Biochemist: A phenylalanine sits in a loop just past a strand of our target, a bacterial Lrp/AsnC family leucine-responsive transcriptional regulator. We start with a 73-residue minibinder.

The target sequence: MDTIDRQILRELQRNARITNEELAEKVHLSPSPCLRRVRKLEANGLIEGYSAKVNQEACGLAMNVFVSVRLEKPEEHIIRHFEEAVATLDEIIECYLIAGNRDYLLRVVAADLKDYERFIRERFSKVPGIDSIESSFAFGHVKQQAGLPL

The starting binder: GPPTFAELVEIAFKKYRAAYYKGKGVAALFTKPIVKDKEIKKEQLFVRYPSGEVKQLVAEDDKGNLKEVDPEN

Modelled complex:
Amino acid sequence: MDTIDRQILRELQRNARITNEELAEKVHLSPSPCLRRVRKLEANGLIEGYSAKVNQEACGLAMNVFVSVRLEKPEEHIIRHFEEAVATLDEIIECYLIAGNRDYLLRVVAADLKDYERFIRERFSKVPGIDSIESSFAFGHVKQQAGLPL
Amino acid sequence: GPPTFAELVEIAFKKYRAAYYKGKGVAALFTKPIVKDKEIKKEQLFVRYPSGEVKQLVAEDDKGNLKEVDPEN
């Protein structure tokens, strides 16, 4: 990945609806070589796809909760079942394995605290293999949806 | 009737968010339920201060009803 490819990625992170002509102008290329570079970045997986950034608060999903989960045992089938269950729960928008085979950090979104508490009680606490859950409430966003620092 | 856990969490959330914006130190507001057999057996709500001190914000009475605890008392 060279300097021009890096500039292309930066511009696309800002505005993926930019026209190829406008992008080419910004990176100082003719439209044809610019398009070829973009297609190469798509083909080699540096561009994984395109999506809209959605305003969470405007859509009524203003609550962010960071959830630490510890599993009962670091056994493969328990881990697999937990991760499969997480994949089906749309309220969980990020899930990271933090330490070894049993500590996960999740970002959960909800409309409000009542919806969040209901999600935990009725759905998430039912996931097999959970030993403990700790939910930390975000008071607000300080920085949102930043692109990669290319 | 006695408050639900969700109502107590909401009260604490509003209180400690307001304290944060007034420059009073709060490091975290968090729950840590005790879960057994896919059921929540005990609800727990805590505040952690910048010192690292943790205080409970919810207690049970003799009948199992939940009540707010003022960590400053």

Structural biologist: That residue is Phe139, which lies against the binder's first helix, while the binder's first strand pairs with the target strand leading up to it. Every structure and binding outcome here comes from computation, not measurement.

Biochemist: Should I expect Ile40→Trp in the binder to leave binding intact, or change it?

Structural biologist: Change it for the worse, by prediction. Ile40, on the second strand, rests against the target's Ile120, Arg121 and Ser125. With tryptophan there is no reliable docking, perhaps because the indole is too bulky for that helix face.

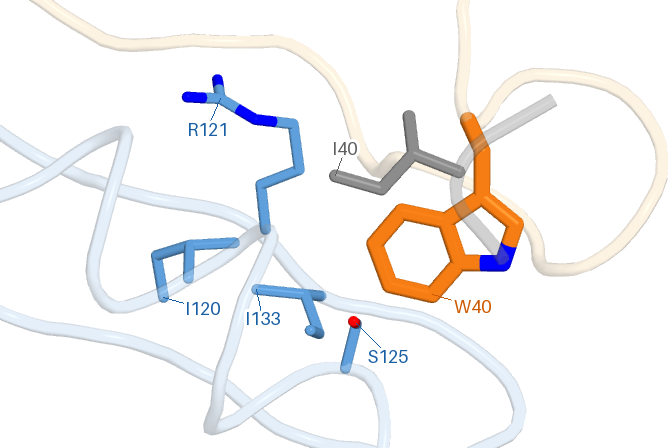
Ile40→Trp by target Ile120, Arg121 and Ser125, with the old side chain gray, the new one orange and target residues blue. Dashes in these pictures mark polar contacts in a single prediction; the text counts only contacts that most of the models share.

Biochemist: After Thr31→Val + Pro50→Thr, does it bind more or less avidly?

Structural biologist: Apparently neither; predicted binding looks unchanged. Valine, shaped much like threonine, keeps the first strand's backbone hydrogen bond to target Ser135 and its packing on Phe137. Loop position 50 has no steady target contact either way. The starting design remains the current lead.

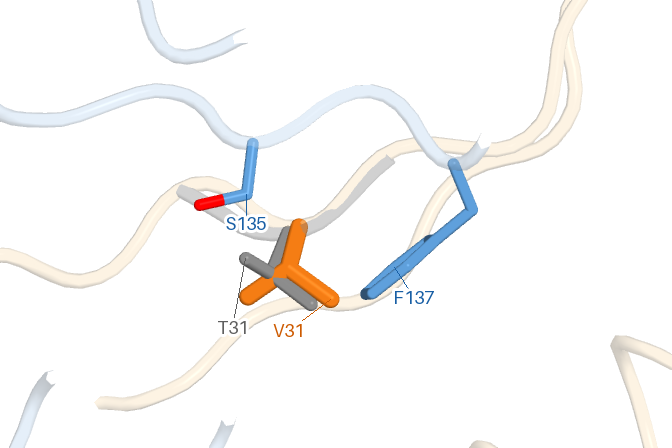
Thr31→Val with target Ser135 and Phe137.

Biochemist: Does Glu43→Tyr make it stickier?

Structural biologist: No, it is predicted to be less sticky. Glu43, on the second strand, lies near the target's Glu117, so removing its charge might seem helpful. Yet the tyrosine variant cannot be placed with confidence, and that repulsion doesn't explain the result.

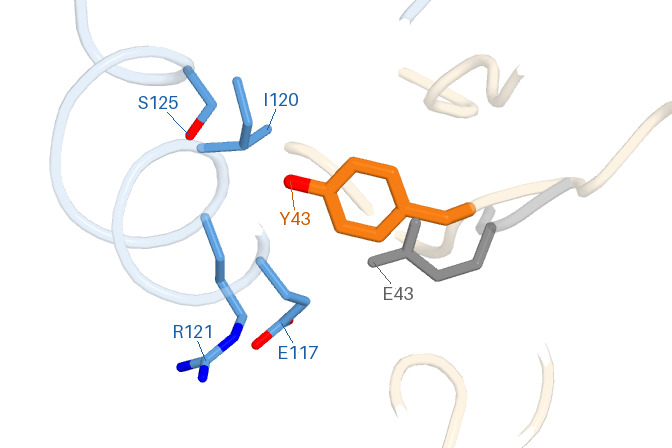
Glu43→Tyr near target Glu117 and Arg121.

Biochemist: Would Ala6→Pro + Tyr20→Ser alter binding?

Structural biologist: Yes, for the worse, the model says. In the first helix, Ala6 touches target Glu117 and Tyr20 lies against Phe139; the variant has no dependable placement. Proline may strain the helix, and serine gives up an aromatic contact, but their effects can't be separated.

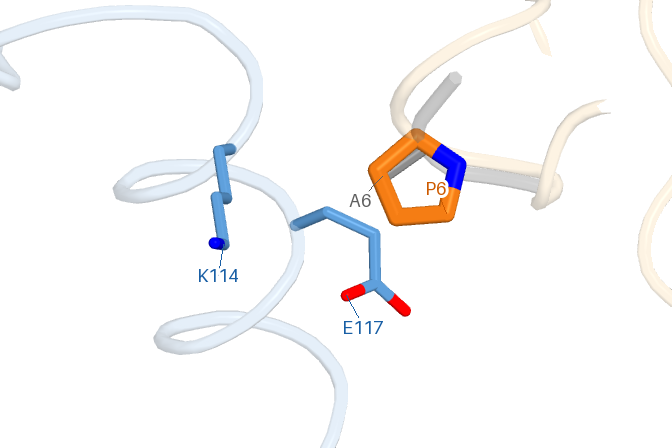
Ala6→Pro beside target Lys114 and Glu117.

Biochemist: With Thr31→Leu, is binding more or less avid?

Structural biologist: Less avid, in the prediction. Threonine pairs with target Ser135 and touches Phe137, whereas leucine leaves the arrangement uncertain. Since valine seems tolerated, I infer that this strand position suits a compact, beta-branched side chain.

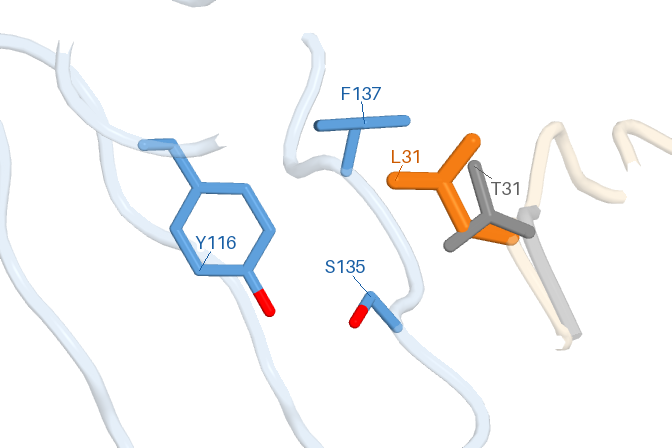
Thr31→Leu among target Tyr116, Ser135 and Phe137.

Biochemist: Is the binder stickier with Tyr16→Pro?

Structural biologist: No, less sticky, as modelled. Tyr16 only grazes target Phe139, yet no convincing complex emerges with proline. Lacking an amide hydrogen, proline probably disrupts the first helix, which carries several residues that contact the target.

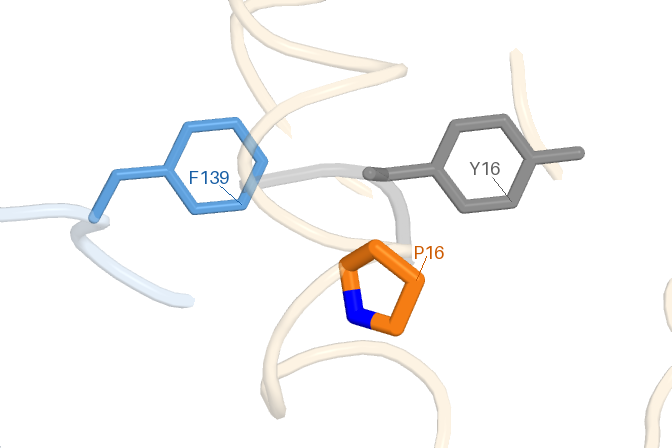
Tyr16→Pro near target Phe139, with the variant overlaid on the earlier design's pose.

Biochemist: Should Leu29→Tyr + Glu43→His leave binding as it is?

Structural biologist: Expect a change for the worse. Leu29, on the first strand, makes a backbone hydrogen bond with target Phe137 and nestles against Phe137 and Phe139, while Glu43 neighbors Glu117. The variant's position is unresolved, and either substitution could be responsible.

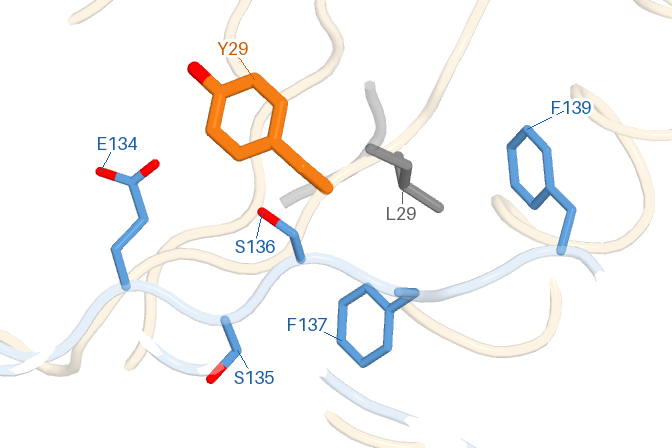
Leu29→Tyr by target Ser136, Phe137 and Phe139, with the variant overlaid on the earlier design's pose.

Biochemist: After Ala6→Lys, does it bind more or less avidly?

Structural biologist: Less avidly, the calculation suggests. Alanine sits against target Glu117, which might attract a lysine, but no trustworthy pose results. The spot may need a small, helix-friendly residue, and the target's nearby Lys114 could repel the new charge.

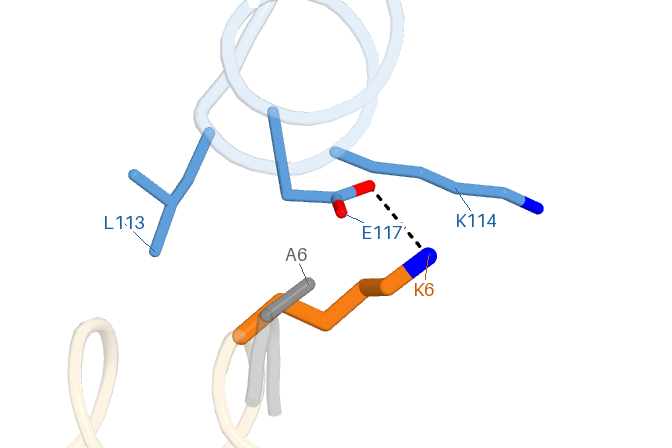
Ala6→Lys with target Leu113, Lys114 and Glu117.

Biochemist: Does Leu29→Trp make it stickier?

Structural biologist: No, the prediction is less sticky. Leucine fits against the target's Phe137 and Phe139; with tryptophan the docking becomes doubtful. A large ring may crowd those phenylalanines, which would also fit the earlier tyrosine variant.

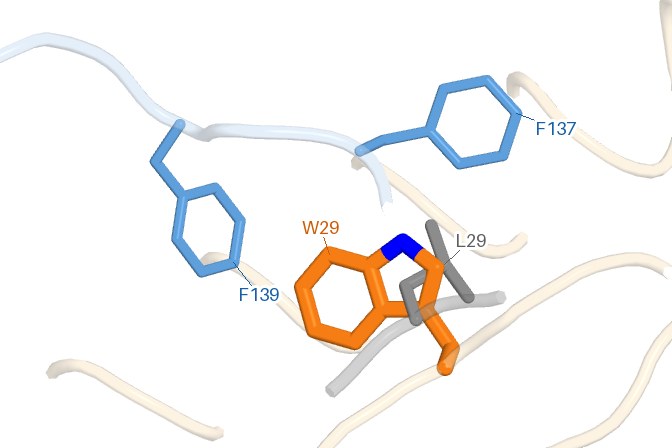
Leu29→Trp against target Phe137 and Phe139.

Biochemist: Will Glu43→Ile preserve binding or change it?

Structural biologist: Change it, with weaker binding predicted. Isoleucine removes the like charge beside target Glu117, but the binder finds no clear placement. An aliphatic side chain apparently replaces glutamate no better than an aromatic one.

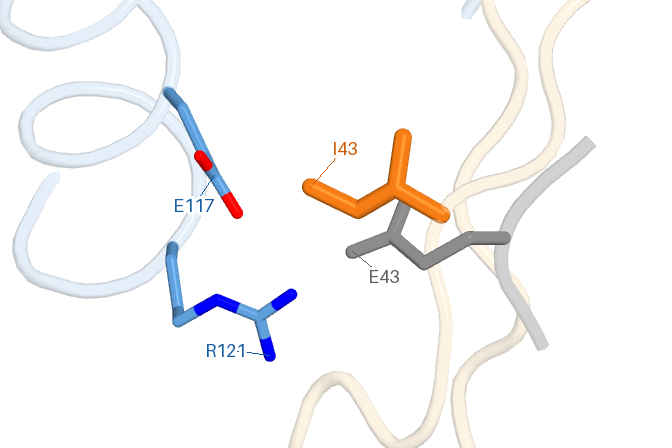
Glu43→Ile near target Glu117 and Arg121.

Biochemist: And with Glu43→Ser, is it more or less avid?

Structural biologist: Less avid, as computed, again without a credible pose. Serine is small and polar, so bulk alone can't explain these losses. Every replacement removes the negative charge, which I suspect is useful near the target's Arg121, despite Glu117.

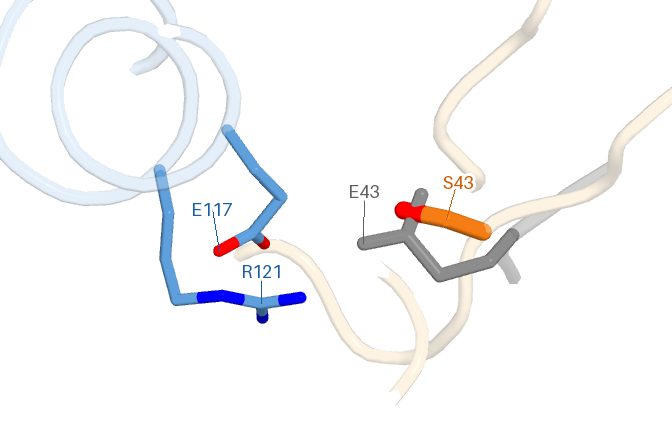
Glu43→Ser near target Glu117 and Arg121.

Biochemist: Does Val35→Ile make the binder stickier?

Structural biologist: Yes, it is predicted to be stickier. On the first strand, valine merely brushes target Ser125, Asp131 and Ile133, while isoleucine settles onto Ile133. Its extra carbon plausibly improves the hydrophobic fit, although binder Pro33 loosens from Ile133 and Lys38 loses its backbone hydrogen bond to target Lys126. This becomes the current lead.

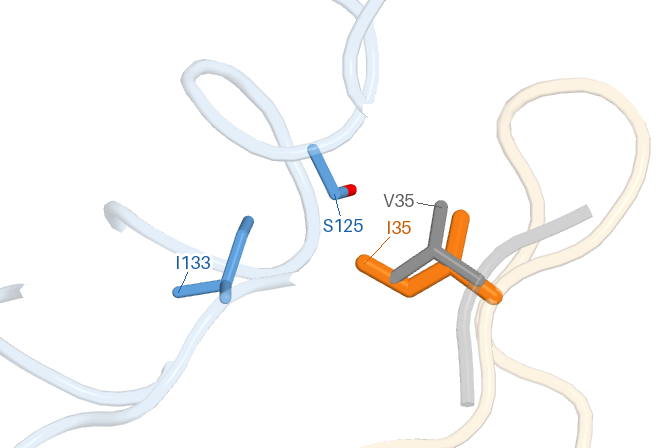
Val35→Ile with target Ser125 and Ile133.

Biochemist: On that background, should Phe13→Tyr + Phe30→Tyr affect binding?

Structural biologist: Yes, for the worse, by prediction. In the first helix, Phe13 contacts target Leu113, Phe137, Ala138 and Phe139. Tyrosine trades packing on Ala138 for a hydrogen bond to its backbone and touches Met63. Strand position 30 stays against target Glu134 and Ser136, and binder Lys38 regains its bond. These contacts don't explain the loss; burying a hydroxyl may be costly, but neither substitution is isolated.

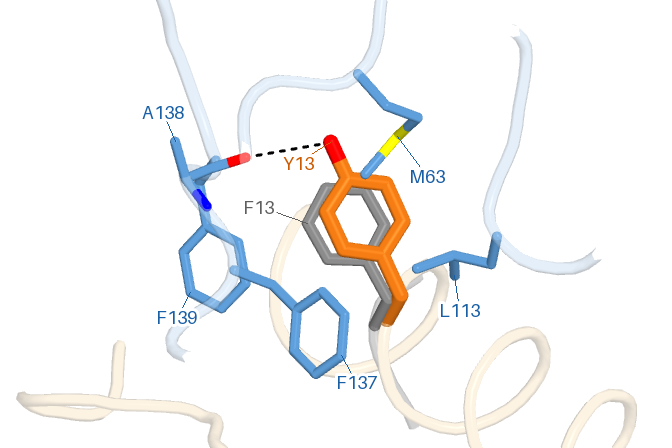
Phe13→Tyr among target Met63, Leu113, Phe137, Ala138 and Phe139.

Biochemist: After Glu7→Asp + Pro50→Lys, does it bind more or less avidly?

Structural biologist: More avidly, the model suggests. Glu7, in the first helix, has no steady target partner, whereas the shorter aspartate forms a salt bridge with target Lys114. Position 50 still makes no lasting contact. The bridge is a plausible cause, though the substitutions come together, and both enter the current lead.

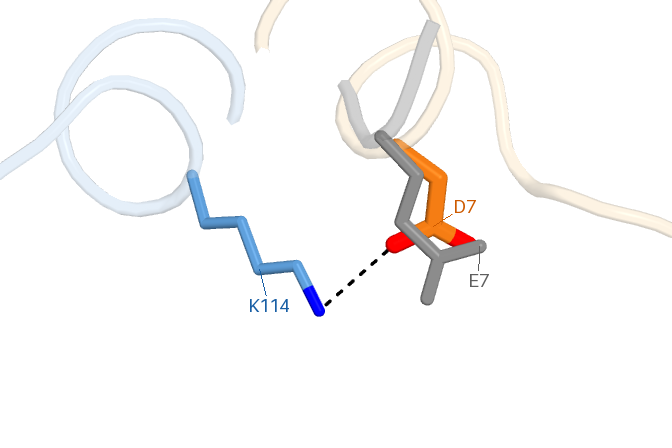
Glu7→Asp beside target Lys114.

Biochemist: Does Pro33→Gln make it stickier?

Structural biologist: Yes, far stickier, in the prediction. Proline hardly reaches target Ile133 and has no amide hydrogen to donate. Glutamine bonds backbone to backbone with Ile133 and also hydrogen-bonds to Glu117, so I infer that it extends the strand pairing.

Elsewhere, binder Glu10 shifts from target Leu113 to a salt bridge with Lys114, Ala6 comes off Lys114, and Ile35 gains contact with Ile130. Gln33 joins the current lead.

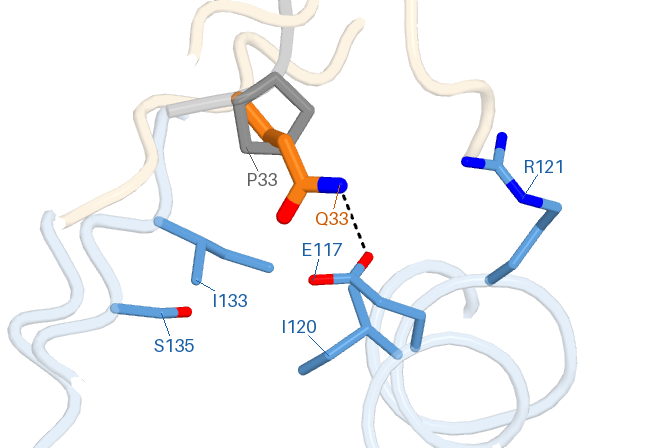
Pro33→Gln with target Glu117, Ile133 and Ser135.

Biochemist: Should I expect Leu29→Thr to leave binding intact, or change it?

Structural biologist: Change it for the worse, as modelled. Threonine keeps the backbone bond to target Phe137 and the contact with Phe139, but no longer packs against Phe137. Binder Gln33 also loses its bond to Glu117, and Ile35 shifts from Asp131 to Ser125. Taken with the aromatic variants, this suggests leucine has the right size and greasiness. The current lead stands.

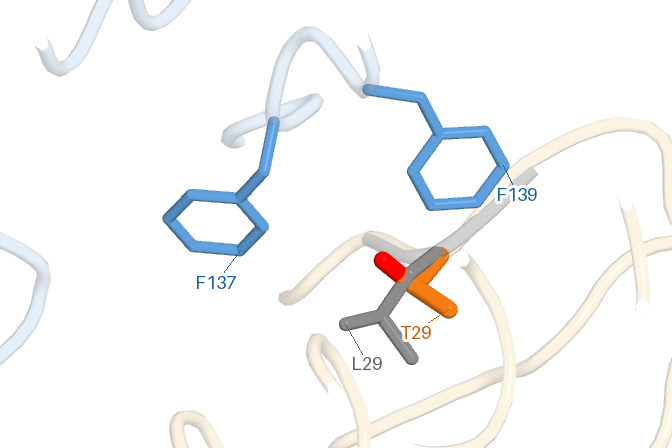
Leu29→Thr against target Phe137 and Phe139.

Biochemist: Which design comes out best overall?

Structural biologist: The one carrying Glu7→Asp + Pro33→Gln + Val35→Ile + Pro50→Lys. It is predicted to bind far better than the start, with a confidently modelled interface.

Its sequence: GPPTFADLVEIAFKKYRAAYYKGKGVAALFTKQIIKDKEIKKEQLFVRYKSGEVKQLVAEDDKGNLKEVDPEN

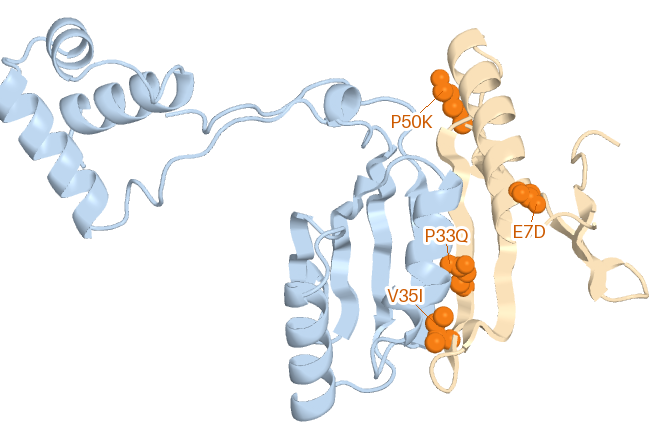
The final complex, with the target pale blue, the binder pale orange and side chains that differ from the start as orange spheres.

Biochemist: So what does this target want from a binder?

Structural biologist: The predictions favor a strand paired along the target's Asp131 to Phe137, through the backbones of binder residues 29, 31, 33 and 35. They prefer leucine at 29, a compact beta-branched residue at 31, glutamine at 33 reaching target Glu117, and isoleucine at 35 against Ile130 and Ile133.

Alongside, the binder's Val9, Phe13, Arg17, Tyr20 and Val26 cover the target's hydrophobic patch of Met63, Leu113, Phe137 and Phe139, while Ile40 rests on Arg121 and Ser125. Acidic side chains suit the nearby positive charges: in the final model, binder Asp7 and Glu10 form salt bridges with target Lys114, and Glu43 with Arg121.

The predictions argue against proline within the first helix or at 33, lysine at 6, leucine at 31, tryptophan at 40, bulky rings or threonine at 29, the paired tyrosines at 13 and 30, and removing the charge at 43.